Biochemist: What surface does this antibody Fv cover on its target, a site-specific integrase/recombinase from Bradyrhizobium?

The target sequence, possibly a single domain: MILTDRLCEKRVAQRTKFYDRKCPGLYVSITAAGVATFSFKFTDRQTGKQRTGWLGIYNPETFTVEDARSKVYGLKAMGARPWPRPSATRRL

The starting heavy chain (HC) and light chain (LC): VH: QVQLVQSGAEVKKPGASVKVSCKGSGYNFTKYYMHWVRQAPGQRLEWIGEINPKNDITKYNQKFKGRVTLTVDISASTAYMELSSLRSEDTAVYYCARLYTYEPPYGFDIWGQGTLVTVSS VL: DVVMTQSPLSLPVTPGEPASISCRSSQSLFDEYPYKSLNWYLQKPGQSPQLLIYGASNRASGVPDRFSGSGSGTDFTLKISRVEAEDVGVYYCMQIEYSPLTFGQGTKVEIK

Here is the predicted structure of the unmutated complex.
């Protein structure tokens, strides 16, 4: 599907992931409490393993779907470097 | 000062309904989901449901579906919980609590003072 | 429903000594992202619950640093490094990963 800001407001029964068709590898993960988190999946060229990087939390004023896409495009332009797993307080 | 102020205690007979109010002040009422939680004597806290004041979209614990209705009046910054077909086991303290999903703490940071509802047999 | 199980249910403590409360969930709470879906509340006698810890390990505003939280997956712990008289009350864990949102049974902390 194509991610939208409206989708990030969706109420779910349990944590659900939605992948963006417009920006391959980008997904939003929404908890039952409504916290929507952007991440992206990429393949490590050296190992062939999929890895996941954390991008940020959806906020309609400060971090929208388009902001998440822009962050992924910027990271891809810099090359596919692995990122460490996020900590509780860390952002990419 | 941010606070949630609830309506006073109620005594009801089995089969009746009760409507508890929760007035928010000191914050932007529509930015936060309003949740309702109850605590029967000697029992754990139990989640009832939530409402988004922006669009009136609700979500209920299936245990209460069909008996509970959550509403808001934005102009009064007030949320309401109505519970129908009351039984003695519905005797509890009912709380409202707010939750903001876009920034920490992602938890109920402000609670109402509680409303005792007594269902006498 | 995800069942949250606390241990112990009653915890008498001497002031100045440490206390530890366990919370176990019947399903894993997702920890791929920095805010784990586990909160702790304190309900002091005669009061509403108050948020103590969010994201398993982050103190809420105004909470003293003698409170700390840890854990992941199904196992979580709240610790008080030195219990004070004002810390008495019932402690609840709550998960926000799954609907319905669910709480533990509570752990009553009291001065012995």
């Amino acid at each position: 599907m194509i991610l939208t800001d409206r989708l990030c407001e969706k109420r779910v029964a349990q944590r659900t992931k939605f992948y963006d068709r417009k920006c391959p590898g980008l997904y939003v993960s929404i908890t039952a409490a409504g916290v929507a988190t952007f991440s992206f999946k990429f393949t490590d060229r050296q190992t062939g393993k999929q890895r996941t990087g954390w991008l940020g939390i959806y906020n309609p004023e400060t971090f929208t779907v388009e902001d998440a896409r822009s962050k992924v495009y910027g990271l891809k332009a810099m090359g596919a470097r692995p990122w460490p797993r996020p900590s509780a307080t860390r952002r990419l | 000062q941010v606070q949630l102020v609830q309506s006073g205690a109620e005594v009801k007979k089995p089969g009746a309904s009760v409507k508890v109010s929760c007035k928010g002040s000191g914050y932007n009422f529509t930015k936060y989901y309003m949740h309702w939680v109850r605590q029967a004597p000697g029992q754990r806290l139990e989640w009832i449901g939530e409402i988004n004041p922006k669009n009136d979209i609700t979500k209920y614990n299936q245990k209460f579906k069909g008996r509970v209705t959550l509403t808001v009046d934005i102009s009064a910054s007030t949320a309401y919980m109505e519970l129908s077909s009351l039984r003695s086991e519905d005797t509890a303290v009912y709380y409202c609590a707010r939750l903001y999903t876009y920034e920490p703490p992602y938890g109920f940071d402000i609670w109402g003072q509680g409303t005792l509802v007594t269902v006498s047999s | 429903d995800v069942v949250m199980t606390q241990s112990p249910l009653s915890l008498p403590v001497t002031p100045g000594e440490p206390a530890s409360i366990s919370c176990r969930s019947s399903q894993s709470l997702f920890d791929e992202y920095p805010y784990k879906s586990l909160n702790w509340y304190l309900q002091k006698p005669g009061q509403s619950p108050q948020l103590l810890i969010y994201g398993a390990s982050n103190r809420a505003s105004g909470v003293p640093d003698r409170f700390s939280g840890s854990g992941s997956g199904t196992d979580f712990t709240l610790k008080i490094s030195r219990v004070e008289a004002e810390d008495v009350g019932v402690y609840y864990c709550m998960q926000i990963e799954y609907s319905p949102l669910t709480f533990g049974q509570g752990t009553k902390v009291e001065i012995k």

Structural biologist: It covers a patch of strands and loops, with a little helix, where charged side chains mix with small and hydrophobic ones. All structures and outcomes here come from computation, not measurement. Numbering runs sequentially along each chain rather than following an antibody scheme.

Biochemist: The first trial is LC E97F. Does it enhance binding?

Structural biologist: No, predicted binding is diminished. LC E97, in CDR-L3, lies against target R15 and forms a salt bridge with it, while its backbone hydrogen-bonds to target A32. The phenylalanine variant has no reliably placed complex, but losing the charge partner for that arginine is a plausible cause.

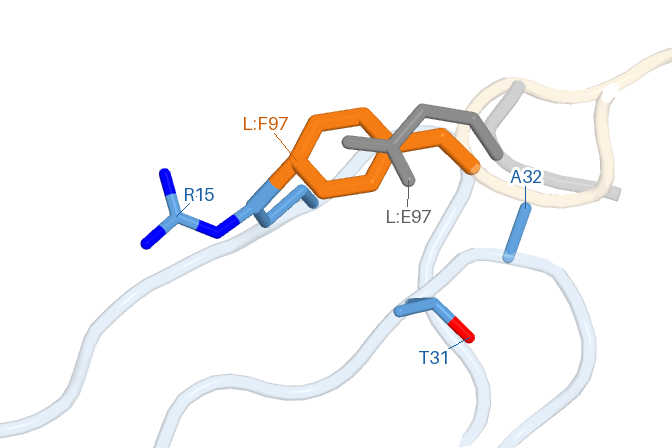
LC E97F, with the old side chain gray, the new one orange, and target R15, T31 and A32 blue. Dashes in these pictures mark polar contacts in a single prediction; the text counts only contacts that most of the models share.

Biochemist: Is HC Y102G with LC S37A likely to strengthen binding?

Structural biologist: No, the pair is predicted to weaken it. HC Y102, in CDR-H3, hydrogen-bonds to target E9 and nestles against E9, Y58, N59 and P60. LC S37, in CDR-L1, only grazes target R15 and T31. I suspect the missing ring, but the variant's placement is uncertain and this trial cannot separate the edits.

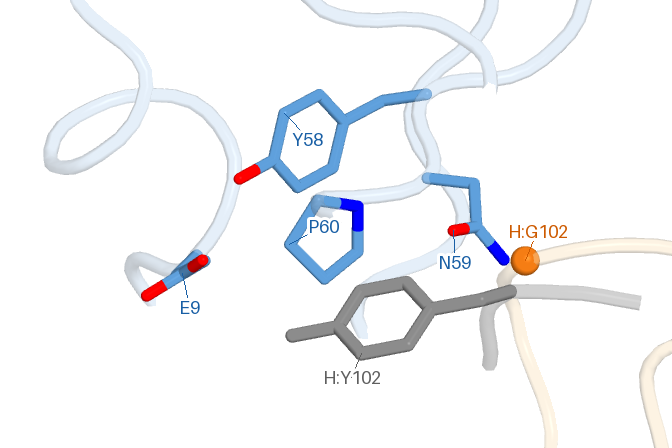
HC Y102G beside target E9, Y58, N59 and P60.

Biochemist: Up, down or flat: how does HC Y102E affect binding?

Structural biologist: Down, and far down, in the prediction. No dependable arrangement emerges, so the reason is an inference: glutamate gives up the tyrosine's broad packing surface and would bring a negative charge near target E9.

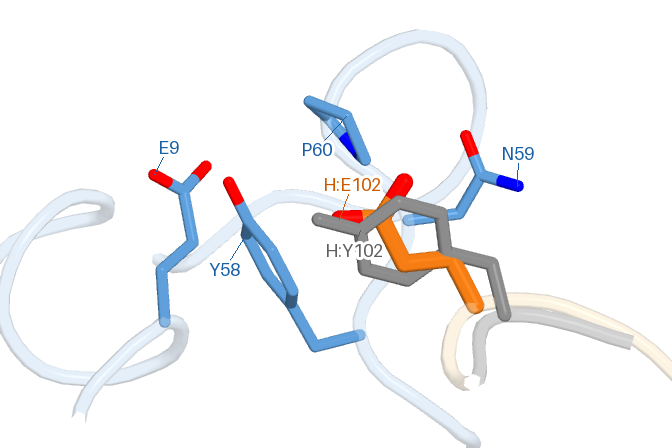
HC Y102E beside target E9, Y58, N59 and P60.

Biochemist: Suppose someone swaps in LC P34V. Is that an upgrade?

Structural biologist: No, more of a wash, as modelled. This CDR-L1 proline rests against target W54, S87 and A88, and valine keeps only W54. Meanwhile HC Y106 and LC Y35 reach target L92, and LC Y33 meets target Y27, which may compensate. The starting design remains the current lead.

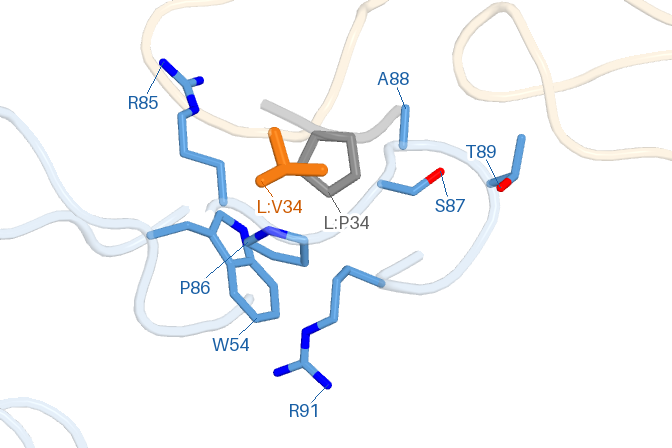
LC P34V with target W54, S87, A88 and nearby residues.

Biochemist: Should I worry about what LC S99G does to binding?

Structural biologist: No, it is predicted to leave binding about the same. LC S99, in CDR-L3, touches target A13 and shares a backbone-to-backbone hydrogen bond with it. Glycine loses the packing but keeps the bond, which needs no side chain. The edit is not carried forward.

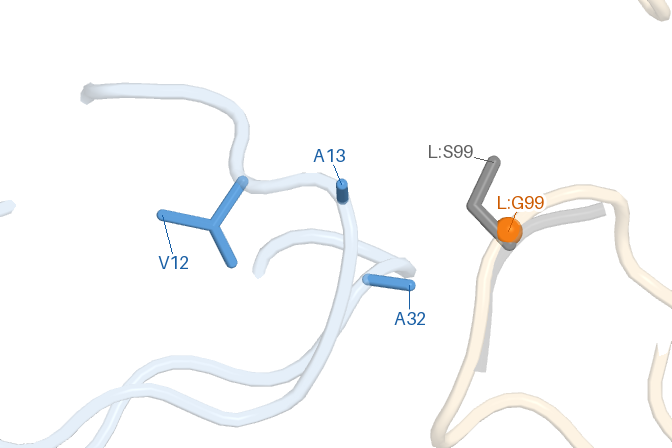
LC S99G beside target V12, A13 and A32.

Biochemist: Is binding enhanced by HC Y100N together with LC Y98R?

Structural biologist: No, it is computed to be diminished. HC Y100, in CDR-H3, just brushes target N59, while LC Y98, in CDR-L3, leans on target Q14. Both rings give way to polar side chains, but without a trustworthy model of the new complex I cannot say which matters.

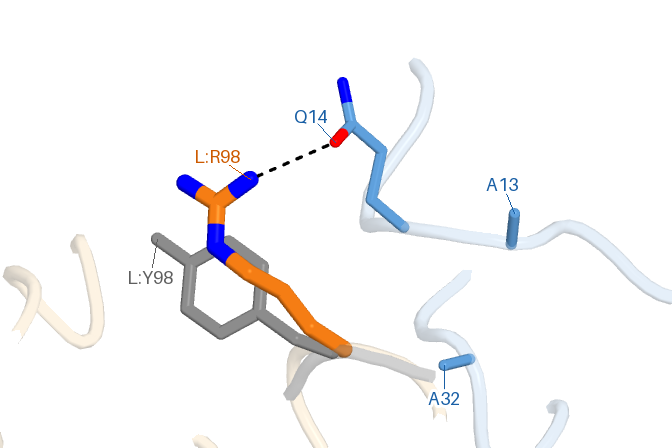
LC Y98R beside target A13, Q14 and A32.

Biochemist: Is HC Y102A with LC S99G likely to strengthen binding?

Structural biologist: No, weaker binding is expected, and the new contacts are uncertain. LC S99G is about neutral alone, so suspicion falls on HC Y102A. A methyl group can hardly replace a tyrosine spanning target E9 and the Y58 to P60 loop, which fits the losses with glycine and glutamate.

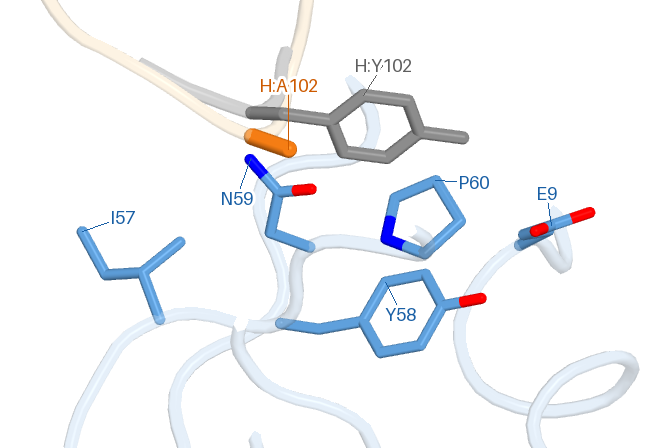
HC Y102A beside target E9, I57, Y58, N59 and P60.

Biochemist: Up, down or flat for HC Y106F?

Structural biologist: Up, by a large predicted margin, and it becomes the current lead. This CDR-H3 ring sits on target V35 and I57 with or without its hydroxyl. Elsewhere, HC Y33 gains a hydrogen bond to target R11 and HC P104 meets target I57, while hydrogen bonds from LC E32 to target Y27 and LC I96 to target A33 drop out. Perhaps the hydrophobic patch prefers a ring with no polar group to bury.

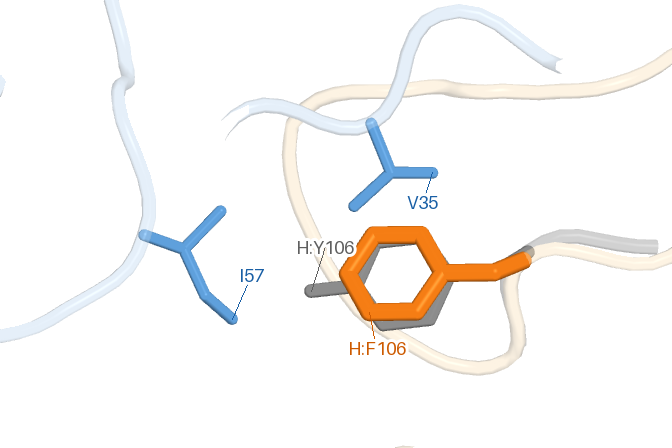
HC Y106F beside target V35 and I57.

Biochemist: Suppose HC L99F goes in on top. Would that be an upgrade?

Structural biologist: Yes, a predicted upgrade, and it joins the current lead. The CDR-H3 leucine scarcely reaches target A33, whereas phenylalanine settles against both A33 and V35. The larger ring probably fills space on the patch that HC F106 already touches. LC E32 also regains its hydrogen bond to target Y27.

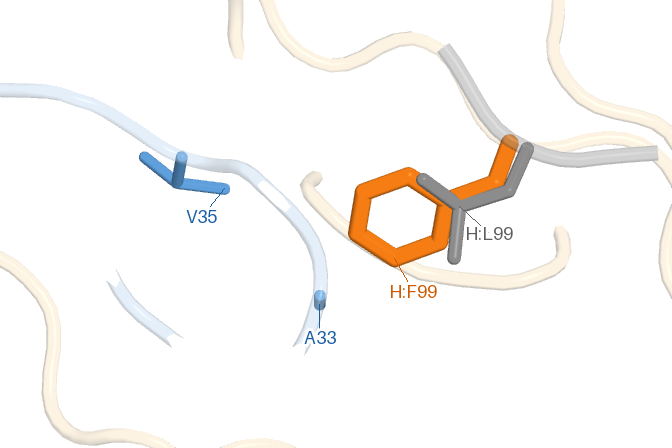
HC L99F beside target A33 and V35.

Biochemist: Is there any reason to worry about HC P104W?

Structural biologist: Yes, binding is predicted to worsen. In the current lead, this CDR-H3 proline only skims target I57. Tryptophan lies against target I57 and L92, and LC Y35 picks up target T31, so the contacts do not explain the loss. Proline's restricted backbone may help shape the loop.

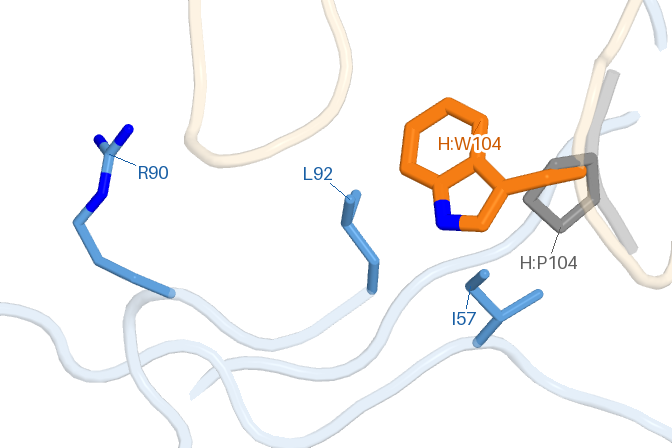
HC P104W beside target I57, R90 and L92.

Biochemist: Does LC Y33E enhance binding?

Structural biologist: No, modelled binding is essentially unaltered. This CDR-L1 tyrosine now rests on target R15, while glutamate makes only a glancing contact with target W54. The ring's packing appears dispensable.

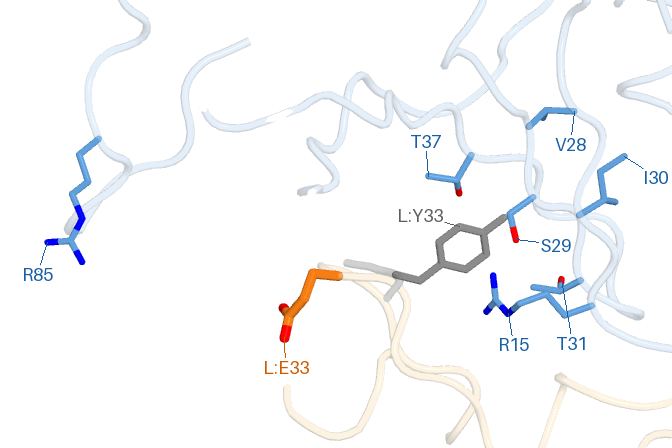
LC Y33E with target R15, S29, T31, T37 and nearby residues.

Biochemist: Is LC Y33N likely to strengthen it?

Structural biologist: No, the prediction is roughly neutral. Asparagine trades the contact with target R15 for a hydrogen bond to target T37 and packing against W54. LC Y35 also reaches that tryptophan, while HC K31 loses a salt bridge to target E61. The position seems tolerant, and the current lead keeps its tyrosine.

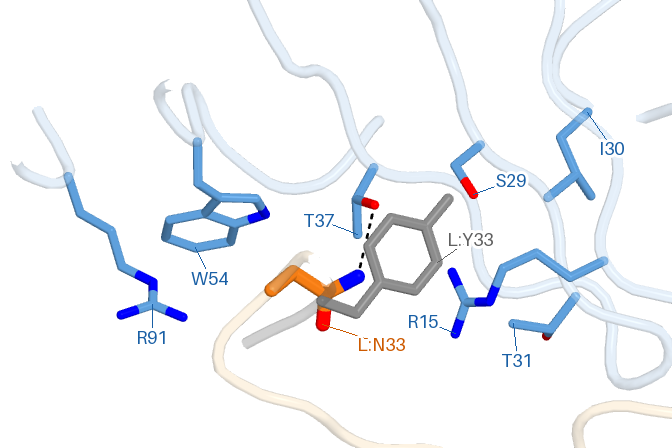
LC Y33N with target R15, T37, W54 and nearby residues.

Biochemist: Up, down or flat for LC I96T plus LC Y98T?

Structural biologist: Up, as computed, and both CDR-L3 edits enter the current lead. LC T96 has the same backbone hydrogen bond and packing with target A33 that the isoleucine shows just before this edit. LC T98 touches target Q14, as the tyrosine does. Elsewhere, LC E32 loses its salt bridge to target K17 and its hydrogen bond to Y27. Small polar side chains evidently suffice, but the contacts do not explain the gain, and neither edit can be credited alone.

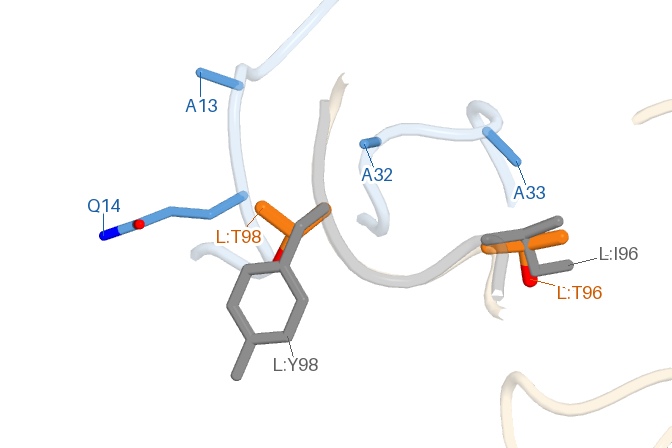
LC I96T and LC Y98T beside target A13, Q14, A32 and A33.

Biochemist: Suppose the next trial swaps in LC S37R. An upgrade?

Structural biologist: No, a large predicted downgrade. In the current lead, the serine hydrogen-bonds to target R15. Arginine instead lies on target T31 and hydrogen-bonds to T37, while LC Y35 gains target I57 and LC T96 loses its packing with target A33. A long, positive side chain probably suits a spot beside the target's own arginine poorly.

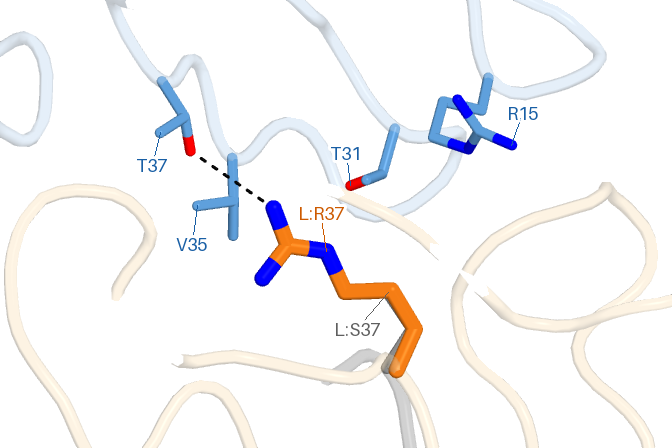
LC S37R beside target R15, T31, V35 and T37.

Biochemist: Should LC D31A concern me?

Structural biologist: No, it seems to leave predicted binding alone. This CDR-L1 aspartate is only just within reach of target R15 and S29, and alanine has no consistent contact, so there is probably little to lose. LC Y35 gains target I57 as LC Y33 leaves target T37. The aspartate stays.

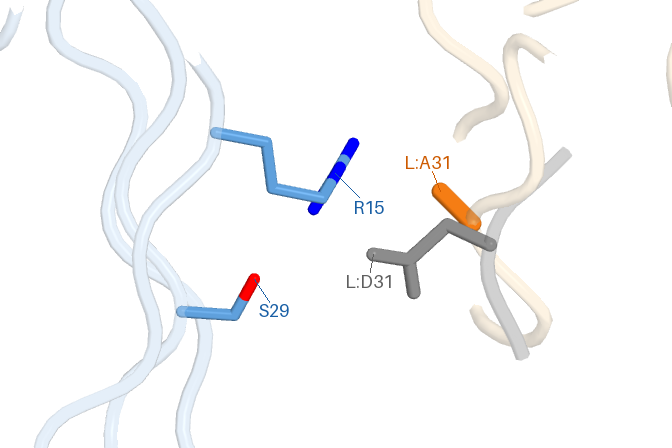
LC D31A beside target R15 and S29.

Biochemist: Is binding enhanced by LC S99D?

Structural biologist: No, it is essentially unaltered in the prediction, so the serine stays. Aspartate keeps both the backbone hydrogen bond and the packing with target A13. LC F30 gains contact with target R15, and LC T96 loses its packing with target A33. As with glycine, the backbone seems to be what counts here.

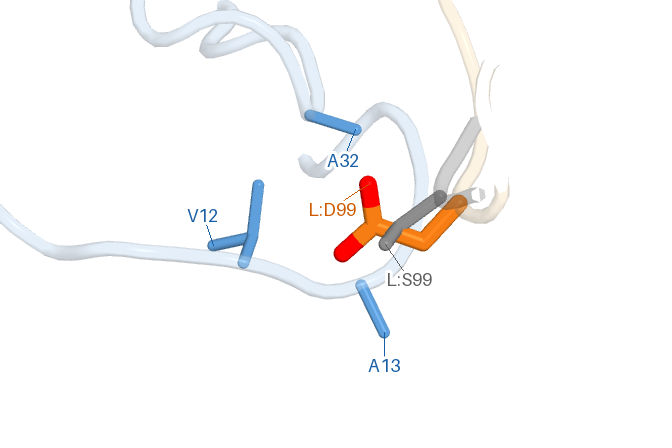
LC S99D beside target V12, A13 and A32.

Biochemist: Is HC T101W likely to strengthen binding?

Structural biologist: No, it is predicted to weaken it greatly. The CDR-H3 threonine sits against target G34. Tryptophan touches both G34 and V35, but LC T96 loses its packing with target A33. Glycine allows a close approach, so a bulky ring here may disturb how the neighbouring loops seat.

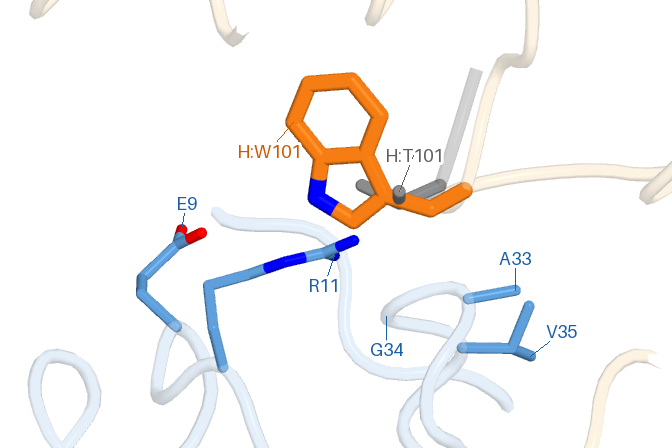
HC T101W beside target E9, R11, A33, G34 and V35.

Biochemist: Which design ranks best overall?

Structural biologist: The one carrying HC L99F, HC Y106F, LC I96T and LC Y98T. Its predicted binding is far better than the starting design's, and its interface is modelled with confidence.

Its sequences: VH: QVQLVQSGAEVKKPGASVKVSCKGSGYNFTKYYMHWVRQAPGQRLEWIGEINPKNDITKYNQKFKGRVTLTVDISASTAYMELSSLRSEDTAVYYCARFYTYEPPFGFDIWGQGTLVTVSS VL: DVVMTQSPLSLPVTPGEPASISCRSSQSLFDEYPYKSLNWYLQKPGQSPQLLIYGASNRASGVPDRFSGSGSGTDFTLKISRVEAEDVGVYYCMQTETSPLTFGQGTKVEIK

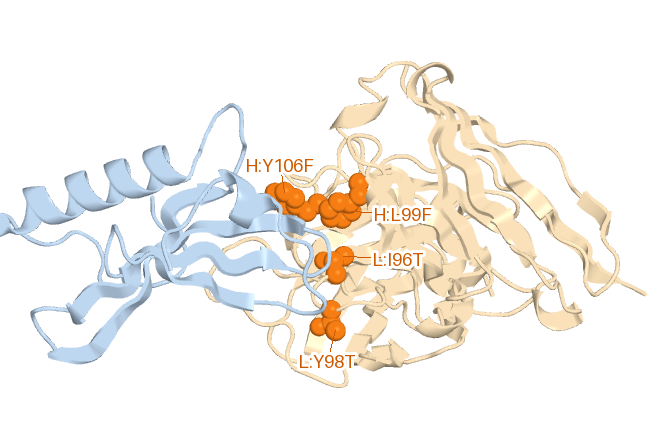
The whole final complex, with the target pale blue, the binder pale orange and side chains that differ from the start as orange spheres.

Biochemist: So what does this target want from a binder?

Structural biologist: The predictions favor phenylalanines at HC 99 and HC 106, covering the hydrophobic patch of target A33, V35 and I57, and tyrosine at HC 102, spanning target E9 and the Y58 to P60 loop. They also favor acidic or small polar partners for the target's arginines: LC E97 and LC S37 meet R15. HC E50 and HC Y33 engage target R11, although no trial tests those two.

In CDR-L3, the models show backbone hydrogen bonds to target A13, R15, A32 and A33, and favor threonines at LC 96 and LC 98 as a pair. LC 31, 33, 34 and 99 tolerate the replacements tried without clear benefit.

The predictions argue against shrinking HC Y102 or making it acidic, trading the charge of LC E97 for a ring, putting arginine at LC 37, and combining HC Y100N with LC Y98R. They also disfavor tryptophan at HC 101 or HC 104, where compact threonine and proline fare better despite touching less of the target.